User: The target is the gamma-butyrobetaine hydroxylase-like N-terminal domain-containing protein from Betaproteobacteria.

Target sequence: MPNDFAPAEIRQLPASGALEIKWNDGLVSHLKDAELRRACRCTTCRQLTDKMLPIPCPEAISILSIVPVGSYAIQISFNDGHDRGIFPWEYLRQLGGGK

Starting minibinder: KFKKKFKGSSGYMTLSEYRQAIAEFIEEVVEGVKSKDEFKKEVFEYMKEGLDEFRKNNPDESESPITEKDFYELQDWHIDDAEQYYDWKKEQNQ

Co-folded model of the target and the binder:
Amino acid sequence: MPNDFAPAEIRQLPASGALEIKWNDGLVSHLKDAELRRACRCTTCRQLTDKMLPIPCPEAISILSIVPVGSYAIQISFNDGHDRGIFPWEYLRQLGGGK
Amino acid sequence: KFKKKFKGSSGYMTLSEYRQAIAEFIEEVVEGVKSKDEFKKEVFEYMKEGLDEFRKNNPDESESPITEKDFYELQDWHIDDAEQYYDWKKEQNQ
Repeated sequence: MPNDFAPAEIRQLPASGALEIKWNDGLVSHLKDAELRRACRCTTCRQLTDKMLPIPCPEAISILSIVPVGSYAIQISFNDGHDRGIFPWEYLRQLGGGK
Repeated sequence: KFKKKFKGSSGYMTLSEYRQAIAEFIEEVVEGVKSKDEFKKEVFEYMKEGLDEFRKNNPDESESPITEKDFYELQDWHIDDAEQYYDWKKEQNQ
């Protein structure tokens, strides 16, 4: 059984406001833009979480772009100007519930 | 152990290739460093080394895709990436 998984395909679904990840083990994850925005672990968002404050997520939040970071992650830019969040594959898999 | 990665397939590195080389370095080094401060220092030094190599291969800076301003912005980006990735890997090892 493979223990390493990575995306085989990542698709932005603007009509649904979601990101679809097809993993190399056949699983498919669907992650809403708002879920991803709330899950950001950049320095600014970590500072809010450390202070027990909510991470802001506008109602009309959407992903503007996705850029690969090495072979381990994507960087996601959102329409609220937030663009420093790095999302490793393992984290994306966990957010999608591992199914 | 460290391999020179800034002379890619073409002999000249694009801005995109430079960014990916830094990210790959981050991935290669994160588990071998003793502290976050050491990690950030190594990433910074690697970025400086890569920029020096890039400038040697692109002596006409008017044609260069990497300005001094770009370097400072890239520095912020990659150091933030390094911090995020280090913290993530540390949390996974507990």

The structures and binding effects discussed here are all predicted from modelled interfaces, not measured.

What does p.Gly32Leu/p.Phe54Leu do to the binder?

Model: This mutant is predicted to bind better and becomes the best design so far. Neither position, in helices 1 and 2 respectively, touches the target steadily before or after. Elsewhere, the backbone of binder Ala23 gains a hydrogen bond to target Tyr72, while binder Asp81 loses one to it. The benefit may be indirect, perhaps because leucine favors a helix more than glycine does.

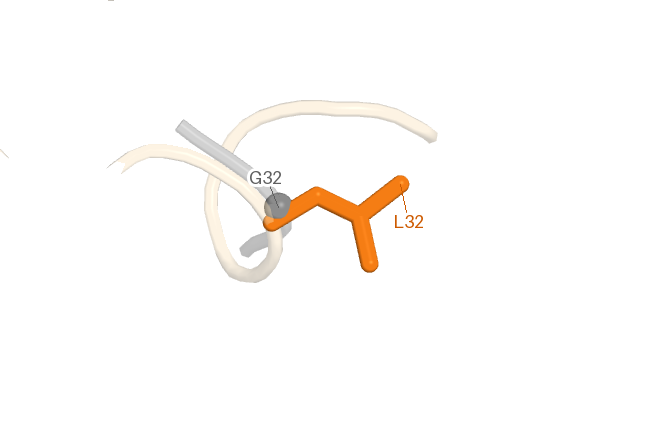
Close-up of p.Gly32Leu with no target residue near enough to draw; in close-ups the old side chain is gray, the new one orange and target residues blue. These views use one predicted model apiece and draw its polar contacts as dashes; a bond that most other predictions lack is treated as absent in the text.

User: What about p.Asp76Glu/p.Gln84Tyr on that design?

Model: Predicted affinity is far lower, so both replacements are dropped. In helix 3, binder Asp76 only grazes target Arg84, but binder Gln84 nestles against target Arg41, Cys42 and Ile86 and hydrogen-bonds to the backbone of Arg84 and Ile86. The mutant has no reliable modelled placement. A bulky tyrosine probably cannot reproduce those bonds, though the two effects are not separated.

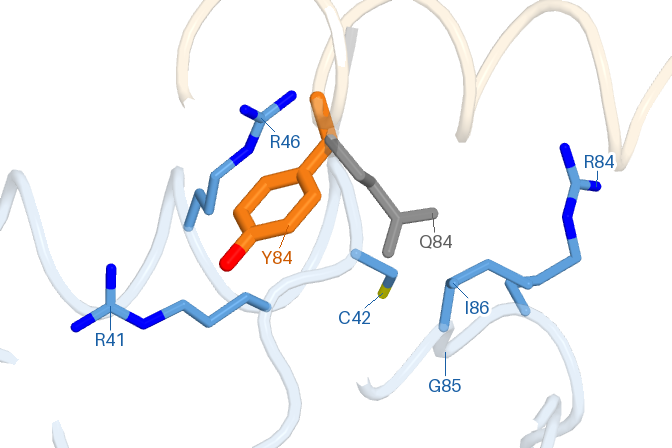
Close-up of p.Gln84Tyr with target Arg41, Cys42, Arg46, Arg84, Gly85 and Ile86.

User: How does p.Ala23Val/p.Asp80Asn fare?

Model: It is predicted to bind far worse and is discarded. Binder Ala23 lies against target Val69 and Tyr72, and binder Asp80, in helix 3, hydrogen-bonds to target Thr43. How the mutant docks is uncertain. Branched valine may fit the helix poorly, or asparagine may lack a useful negative charge near target Arg84.

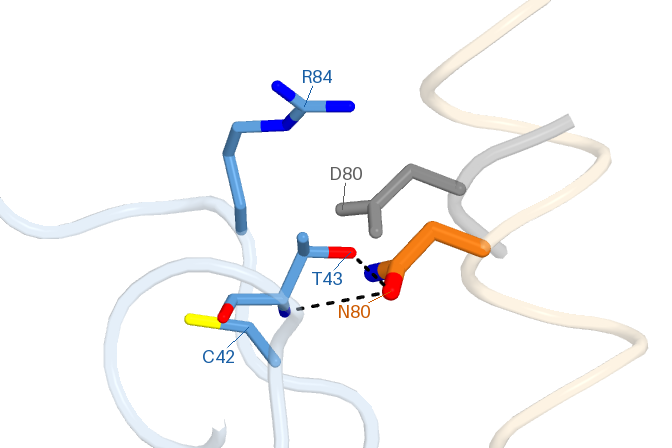
Close-up of p.Asp80Asn with target Cys42, Thr43 and Arg84.

User: And p.Glu27Lys by itself?

Model: Predicted affinity is higher, making this the best design so far. Like the glutamate, the lysine in helix 1 leans on target Tyr72 and forms no salt bridge with the target. Nearby, binder Glu24 now touches target Gly70 and hydrogen-bonds to the backbone of Ser71, so the helix may settle more favorably.

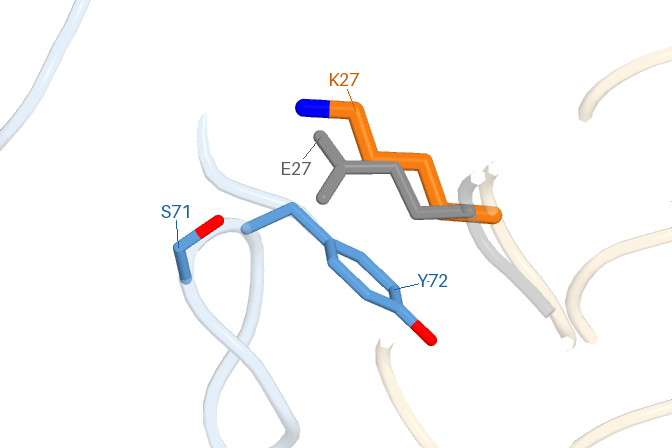
Close-up of p.Glu27Lys with target Ser71 and Tyr72.

User: What happens with p.Trp88Gln?

Model: The mutant is predicted to bind far worse, so tryptophan stays. Binder Trp88, in helix 3, covers target Arg41, Pro88, Glu90 and Tyr91, whereas the glutamine version yields no dependable complex. This patch seems to need a broad, nonpolar surface that a flexible amide cannot supply.

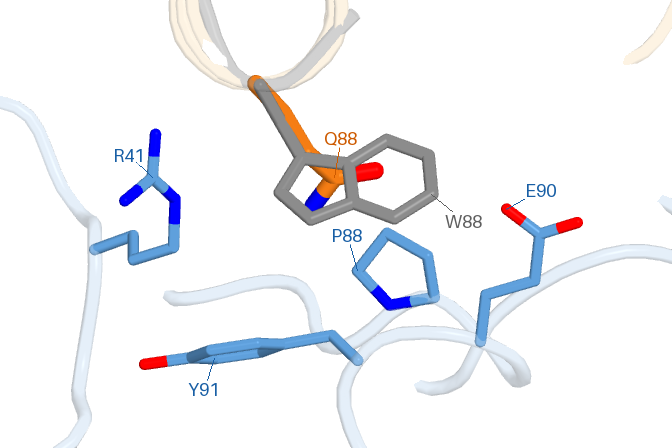
Close-up of p.Trp88Gln, overlaid on the earlier design's pose, with target Arg41, Pro88, Glu90 and Tyr91.

User: What comes of p.Gln20Tyr/p.Trp88Phe?

Model: This pair is predicted to bind better and is carried forward. Binder Phe88 reaches the same target residues as tryptophan, suggesting that a smaller aromatic ring suffices. In helix 1, binder Tyr20 still rests on target Gly70 but lacks glutamine's hydrogen bond to its backbone, and binder Glu24 stops touching Gly70. These contacts do not explain the gain or assign it to either replacement.

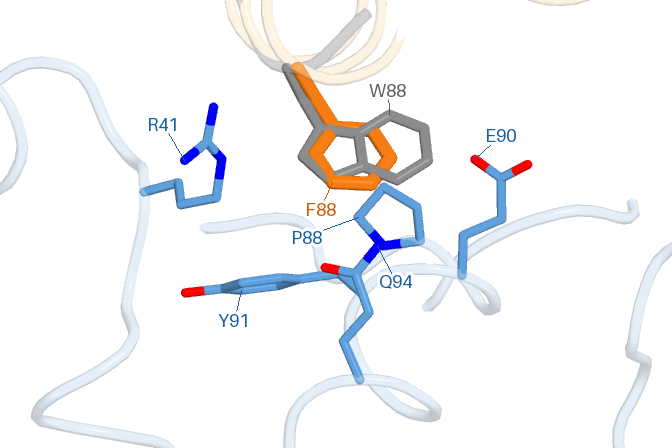
Close-up of p.Trp88Phe with target Arg41, Pro88, Glu90, Tyr91 and Gln94.

User: How about p.Glu24Tyr/p.Glu91Tyr?

Model: Predicted affinity falls sharply, and neither is kept. Binder Glu24 hydrogen-bonds to the side chain and backbone of target Ser71, while binder Glu91, in helix 3, forms salt bridges with target Arg41 and Arg46. The mutant's position on the target is unresolved. Uncharged tyrosines cannot make salt bridges and may crowd either site.

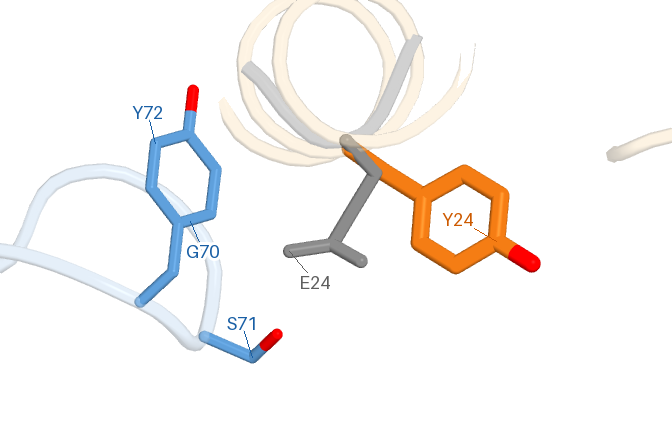
Close-up of p.Glu24Tyr, overlaid on the earlier design's pose, with target Gly70, Ser71 and Tyr72.

User: What is the effect of p.Phe44Leu/p.Trp77Arg?

Model: The mutant is predicted to bind better and takes over as the best design so far. Binder position 44, in helix 2, makes no lasting target contact either way. In helix 3, Trp77 lies against target Gln75 and Arg84. Arg77 instead forms a salt bridge with target Asp83 and hydrogen-bonds to its backbone, while staying against Arg84. Binder Asp76 also gains a salt bridge to Arg84. These pairings plausibly outweigh the repulsion between arginines, although Leu44 may contribute.

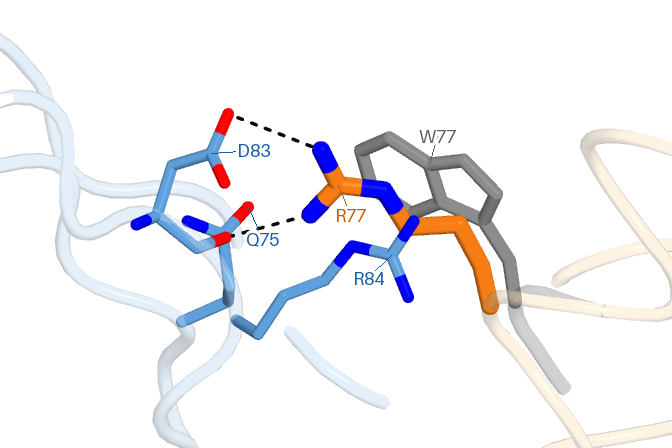
Close-up of p.Trp77Arg with target Gln75, Asp83 and Arg84.

User: Where does p.Met47Gln/p.Arg77Phe land?

Model: Its predicted affinity is lower, so it is set aside. Neither residue at binder position 47, in helix 2, steadily touches the target. Phe77 rests against target Gln75 and Arg84 but gives up the bonds to Asp83. Binder Asp76 and Asp80 also lose their bonds to target Arg84 and Thr43, respectively. Binder Ala23 gains contact with target Tyr72, but the polar losses probably matter more.

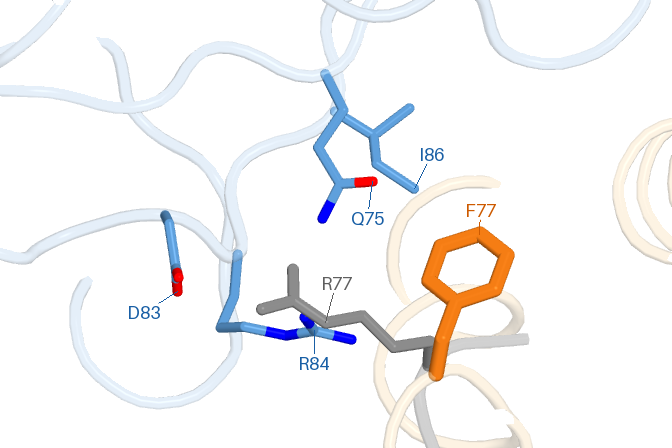
Close-up of p.Arg77Phe with target Gln75, Asp83, Arg84 and Ile86.

User: What does p.Asp87Trp/p.Gln92Asn change?

Model: Predicted affinity is about the same, and the best design so far stands. In helix 3, position 87 trades a salt bridge with target Arg46 for contact with Arg41 and Tyr91, while Asn92 preserves the hydrogen bond to target Gln94. Binder Asp80 and Glu83 pick up salt bridges to Arg46, but binder Glu91 loses its bridge to Arg41. The gains and losses appear to cancel.

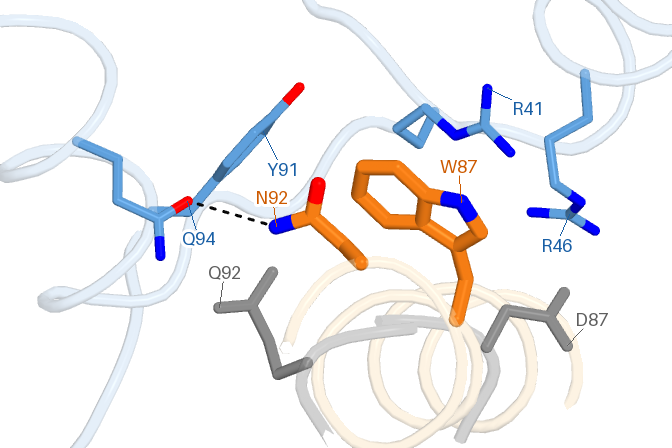
Close-up of p.Asp87Trp/p.Gln92Asn with target Arg41, Arg46, Tyr91 and Gln94.

User: And p.Ala23Leu/p.Arg77Phe?

Model: This mutant is predicted to bind worse and is not kept. Binder Leu23 retains alanine's contacts with target Val69 and Tyr72 and adds Gly70, so there seems to be room for it. Phe77 again forfeits the bonds to target Asp83, the likelier cause. Binder Asp76 also loses its bridge to target Arg84, and binder Asp81 leaves target Ile86.

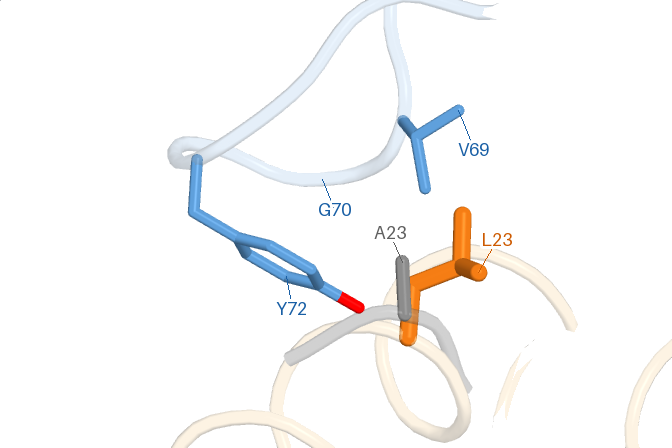
Close-up of p.Ala23Leu with target Val69, Gly70 and Tyr72.

User: How does p.Asp76Gly/p.Glu91Thr compare?

Model: Predicted affinity is lower, so both acidic residues stay. Binder Asp76 and Glu91 form salt bridges with target Arg84 and Arg41, respectively, which the short, neutral replacements hardly reach. Either lost bridge could be responsible, and glycine may also loosen helix 3.

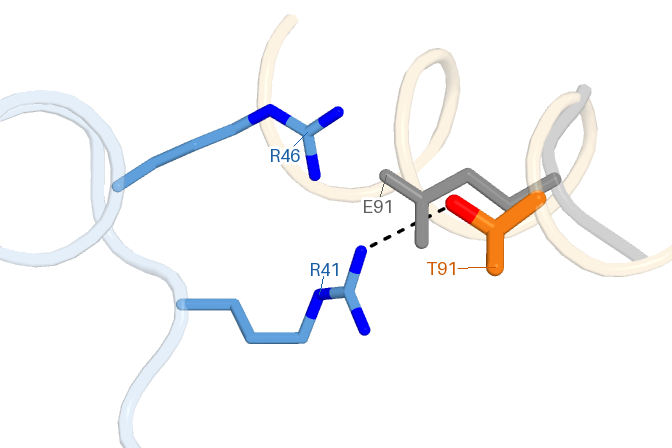
Close-up of p.Glu91Thr with target Arg41 and Arg46.

User: What about p.Glu24Asn/p.Gln84His?

Model: It is predicted to bind far worse and is dropped. Binder Asn24 preserves the hydrogen bonds to target Ser71, which directs suspicion to position 84. Histidine still touches target Arg41 and bonds to the Ile86 backbone, but loses Cys42 and the bond to the Arg84 backbone. Binder Gln92 also lets go of target Gln94. A rigid ring apparently cannot match the reach of glutamine's amide.

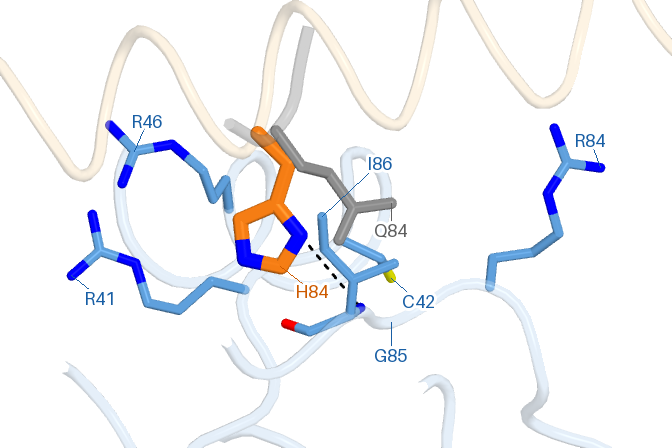
Close-up of p.Gln84His with target Arg41, Cys42, Arg46, Arg84, Gly85 and Ile86.

User: What does p.Asp81Ala do alone?

Model: Predicted affinity is essentially unchanged, and the replacement is not adopted. Alanine touches target Ile86 just as aspartate does, so this helix 3 position seems to have little need of a charge.

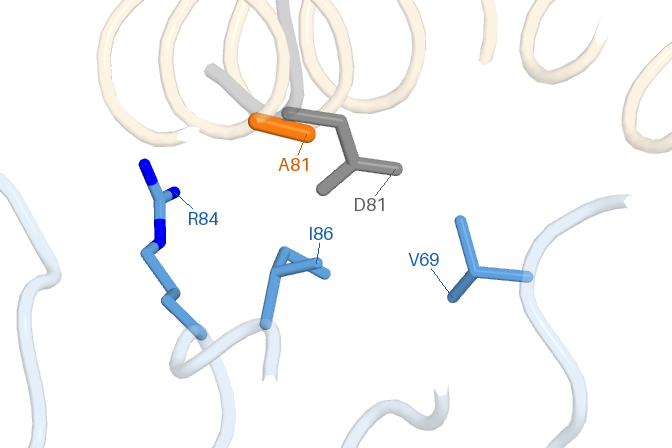
Close-up of p.Asp81Ala with target Val69, Arg84 and Ile86.

User: And the pair p.Glu24Asn/p.Gln84Leu?

Model: Predicted affinity is much lower, so it is discarded. Binder Asn24 again holds target Ser71. Leu84 contacts target Arg41, Ile86 and Pro88, but loses Cys42, and its side chain cannot hydrogen-bond to the target backbone. Binder Ala23 and Gln92 also lose their bonds to target Tyr72 and Gln94. Nonpolar contact seems a poor substitute for glutamine's bonds, though Asn24 may share the cost.

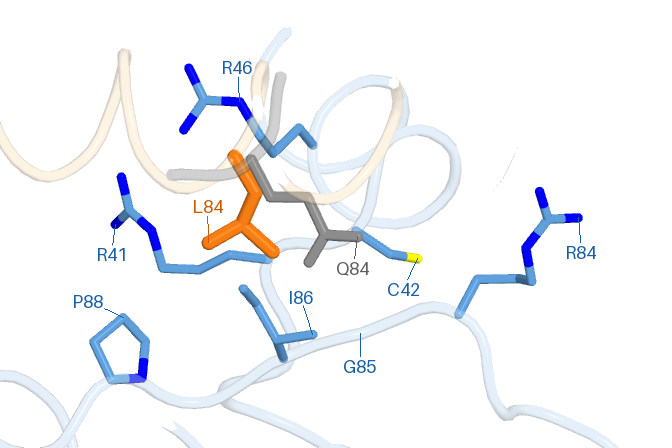
Close-up of p.Gln84Leu with target Arg41, Cys42, Arg46, Arg84, Gly85, Ile86 and Pro88.

User: How does p.Asp80Tyr/p.Glu91Arg turn out?

Model: The mutant is predicted to bind far worse and is left behind. Binder Asp80 hydrogen-bonds to target Thr43 and forms a salt bridge with Arg84, while binder Glu91 pairs with target Arg41. No trustworthy arrangement emerges for the mutant. Adding bulk and positive charge in place of acids probably suits this arginine-rich surface badly.

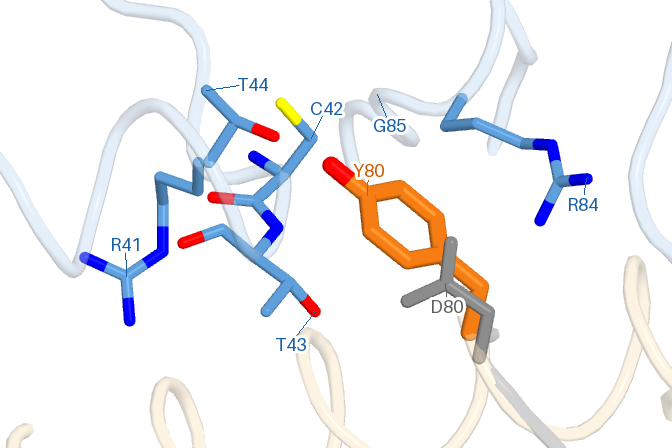
Close-up of p.Asp80Tyr, overlaid on the earlier design's pose, with target Arg41, Cys42, Thr43, Thr44, Arg84 and Gly85.

User: What happens with p.Asp87Asn/p.Phe88Glu?

Model: Predicted affinity is far lower, and neither replacement stays. The mutant lacks a convincing docked structure. Asparagine removes the charge that pairs with target Arg46, but losing that charge was tolerated earlier. The likelier problem is binder Glu88, which removes the ring covering target Pro88 and Tyr91 and could put an acid beside target Glu90.

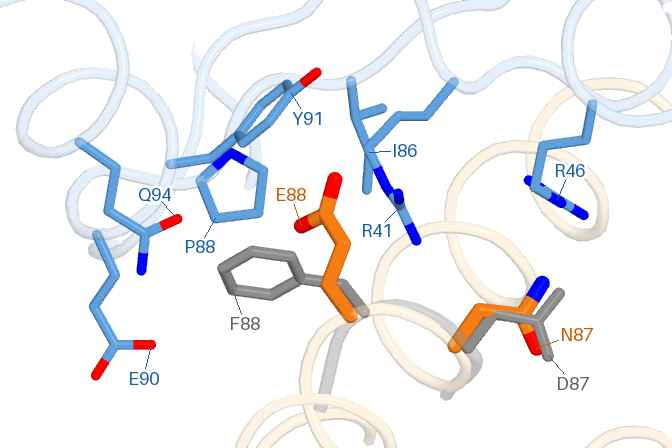
Close-up of p.Asp87Asn/p.Phe88Glu, overlaid on the earlier design's pose, with target Arg41, Arg46, Ile86, Pro88, Glu90, Tyr91 and Gln94.

User: What about p.Lys27Gly/p.Arg77Phe?

Model: It is predicted to bind worse and is not kept. Binder Gly27 only brushes target Tyr72, where lysine lies against it. Phe77 touches target Gln75 and Ile86 instead of Asp83 and Arg84. Binder Asp81 gains a hydrogen bond to Tyr72 as binder Ala23 loses one, and binder Gln84 leaves target Arg41. Every Phe77 mutant loses both the Asp83 bonds and predicted affinity, which suggests a link, though none tests it alone.

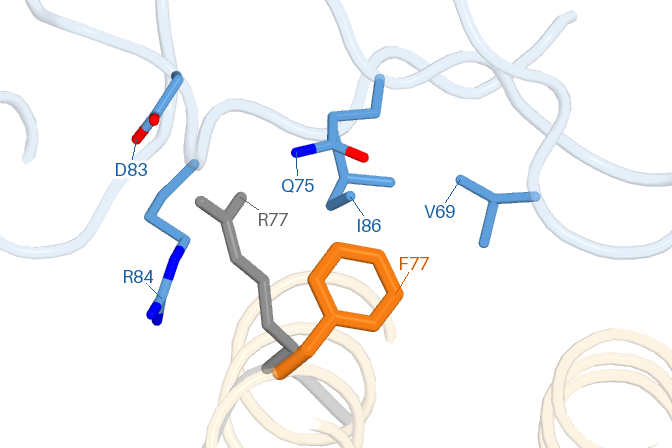
Close-up of p.Arg77Phe with target Val69, Gln75, Asp83, Arg84 and Ile86.

User: Which design is best overall, and what does this target want?

Model: The best carries p.Gln20Tyr/p.Glu27Lys/p.Gly32Leu/p.Phe44Leu/p.Phe54Leu/p.Trp77Arg/p.Trp88Phe. It is predicted to bind far better than the start, with a confidently modelled interface.

Its sequence: KFKKKFKGSSGYMTLSEYRYAIAEFIKEVVELVKSKDEFKKEVLEYMKEGLDELRKNNPDESESPITEKDFYELQDRHIDDAEQYYDFKKEQNQ

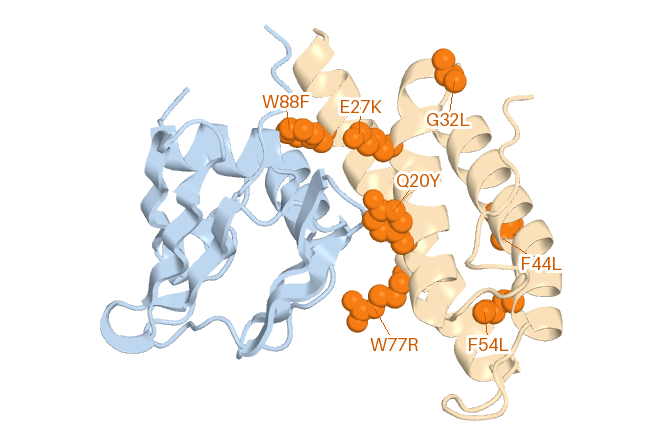
The whole final complex, with the target pale blue, the binder pale orange and side chains that differ from the start as orange spheres.

Helix 3 carries most of the interface. There the predictions favor an aromatic ring at binder position 88 over target Pro88 and Tyr91, glutamine at 84 to bond with the target backbone, and arginine at 77 facing target Asp83. They also favor acids at binder positions 76 and 80 near target Arg84, and at 91 near target Arg41. Positions 81, 87 and 92 appear more forgiving.

In helix 1, they favor lysine at binder position 27 against target Tyr72, a hydrogen-bonding side chain at 24 for target Ser71, and Tyr20 and Ala23 beside target Gly70 and Val69.

The predictions argue against glutamine or glutamate at binder position 88, a ring or leucine at 84, phenylalanine at 77, and stripping away the acids at 76, 80 and 91. Only the warning about glutamine at 88 comes from a lone replacement, so the others are less certain.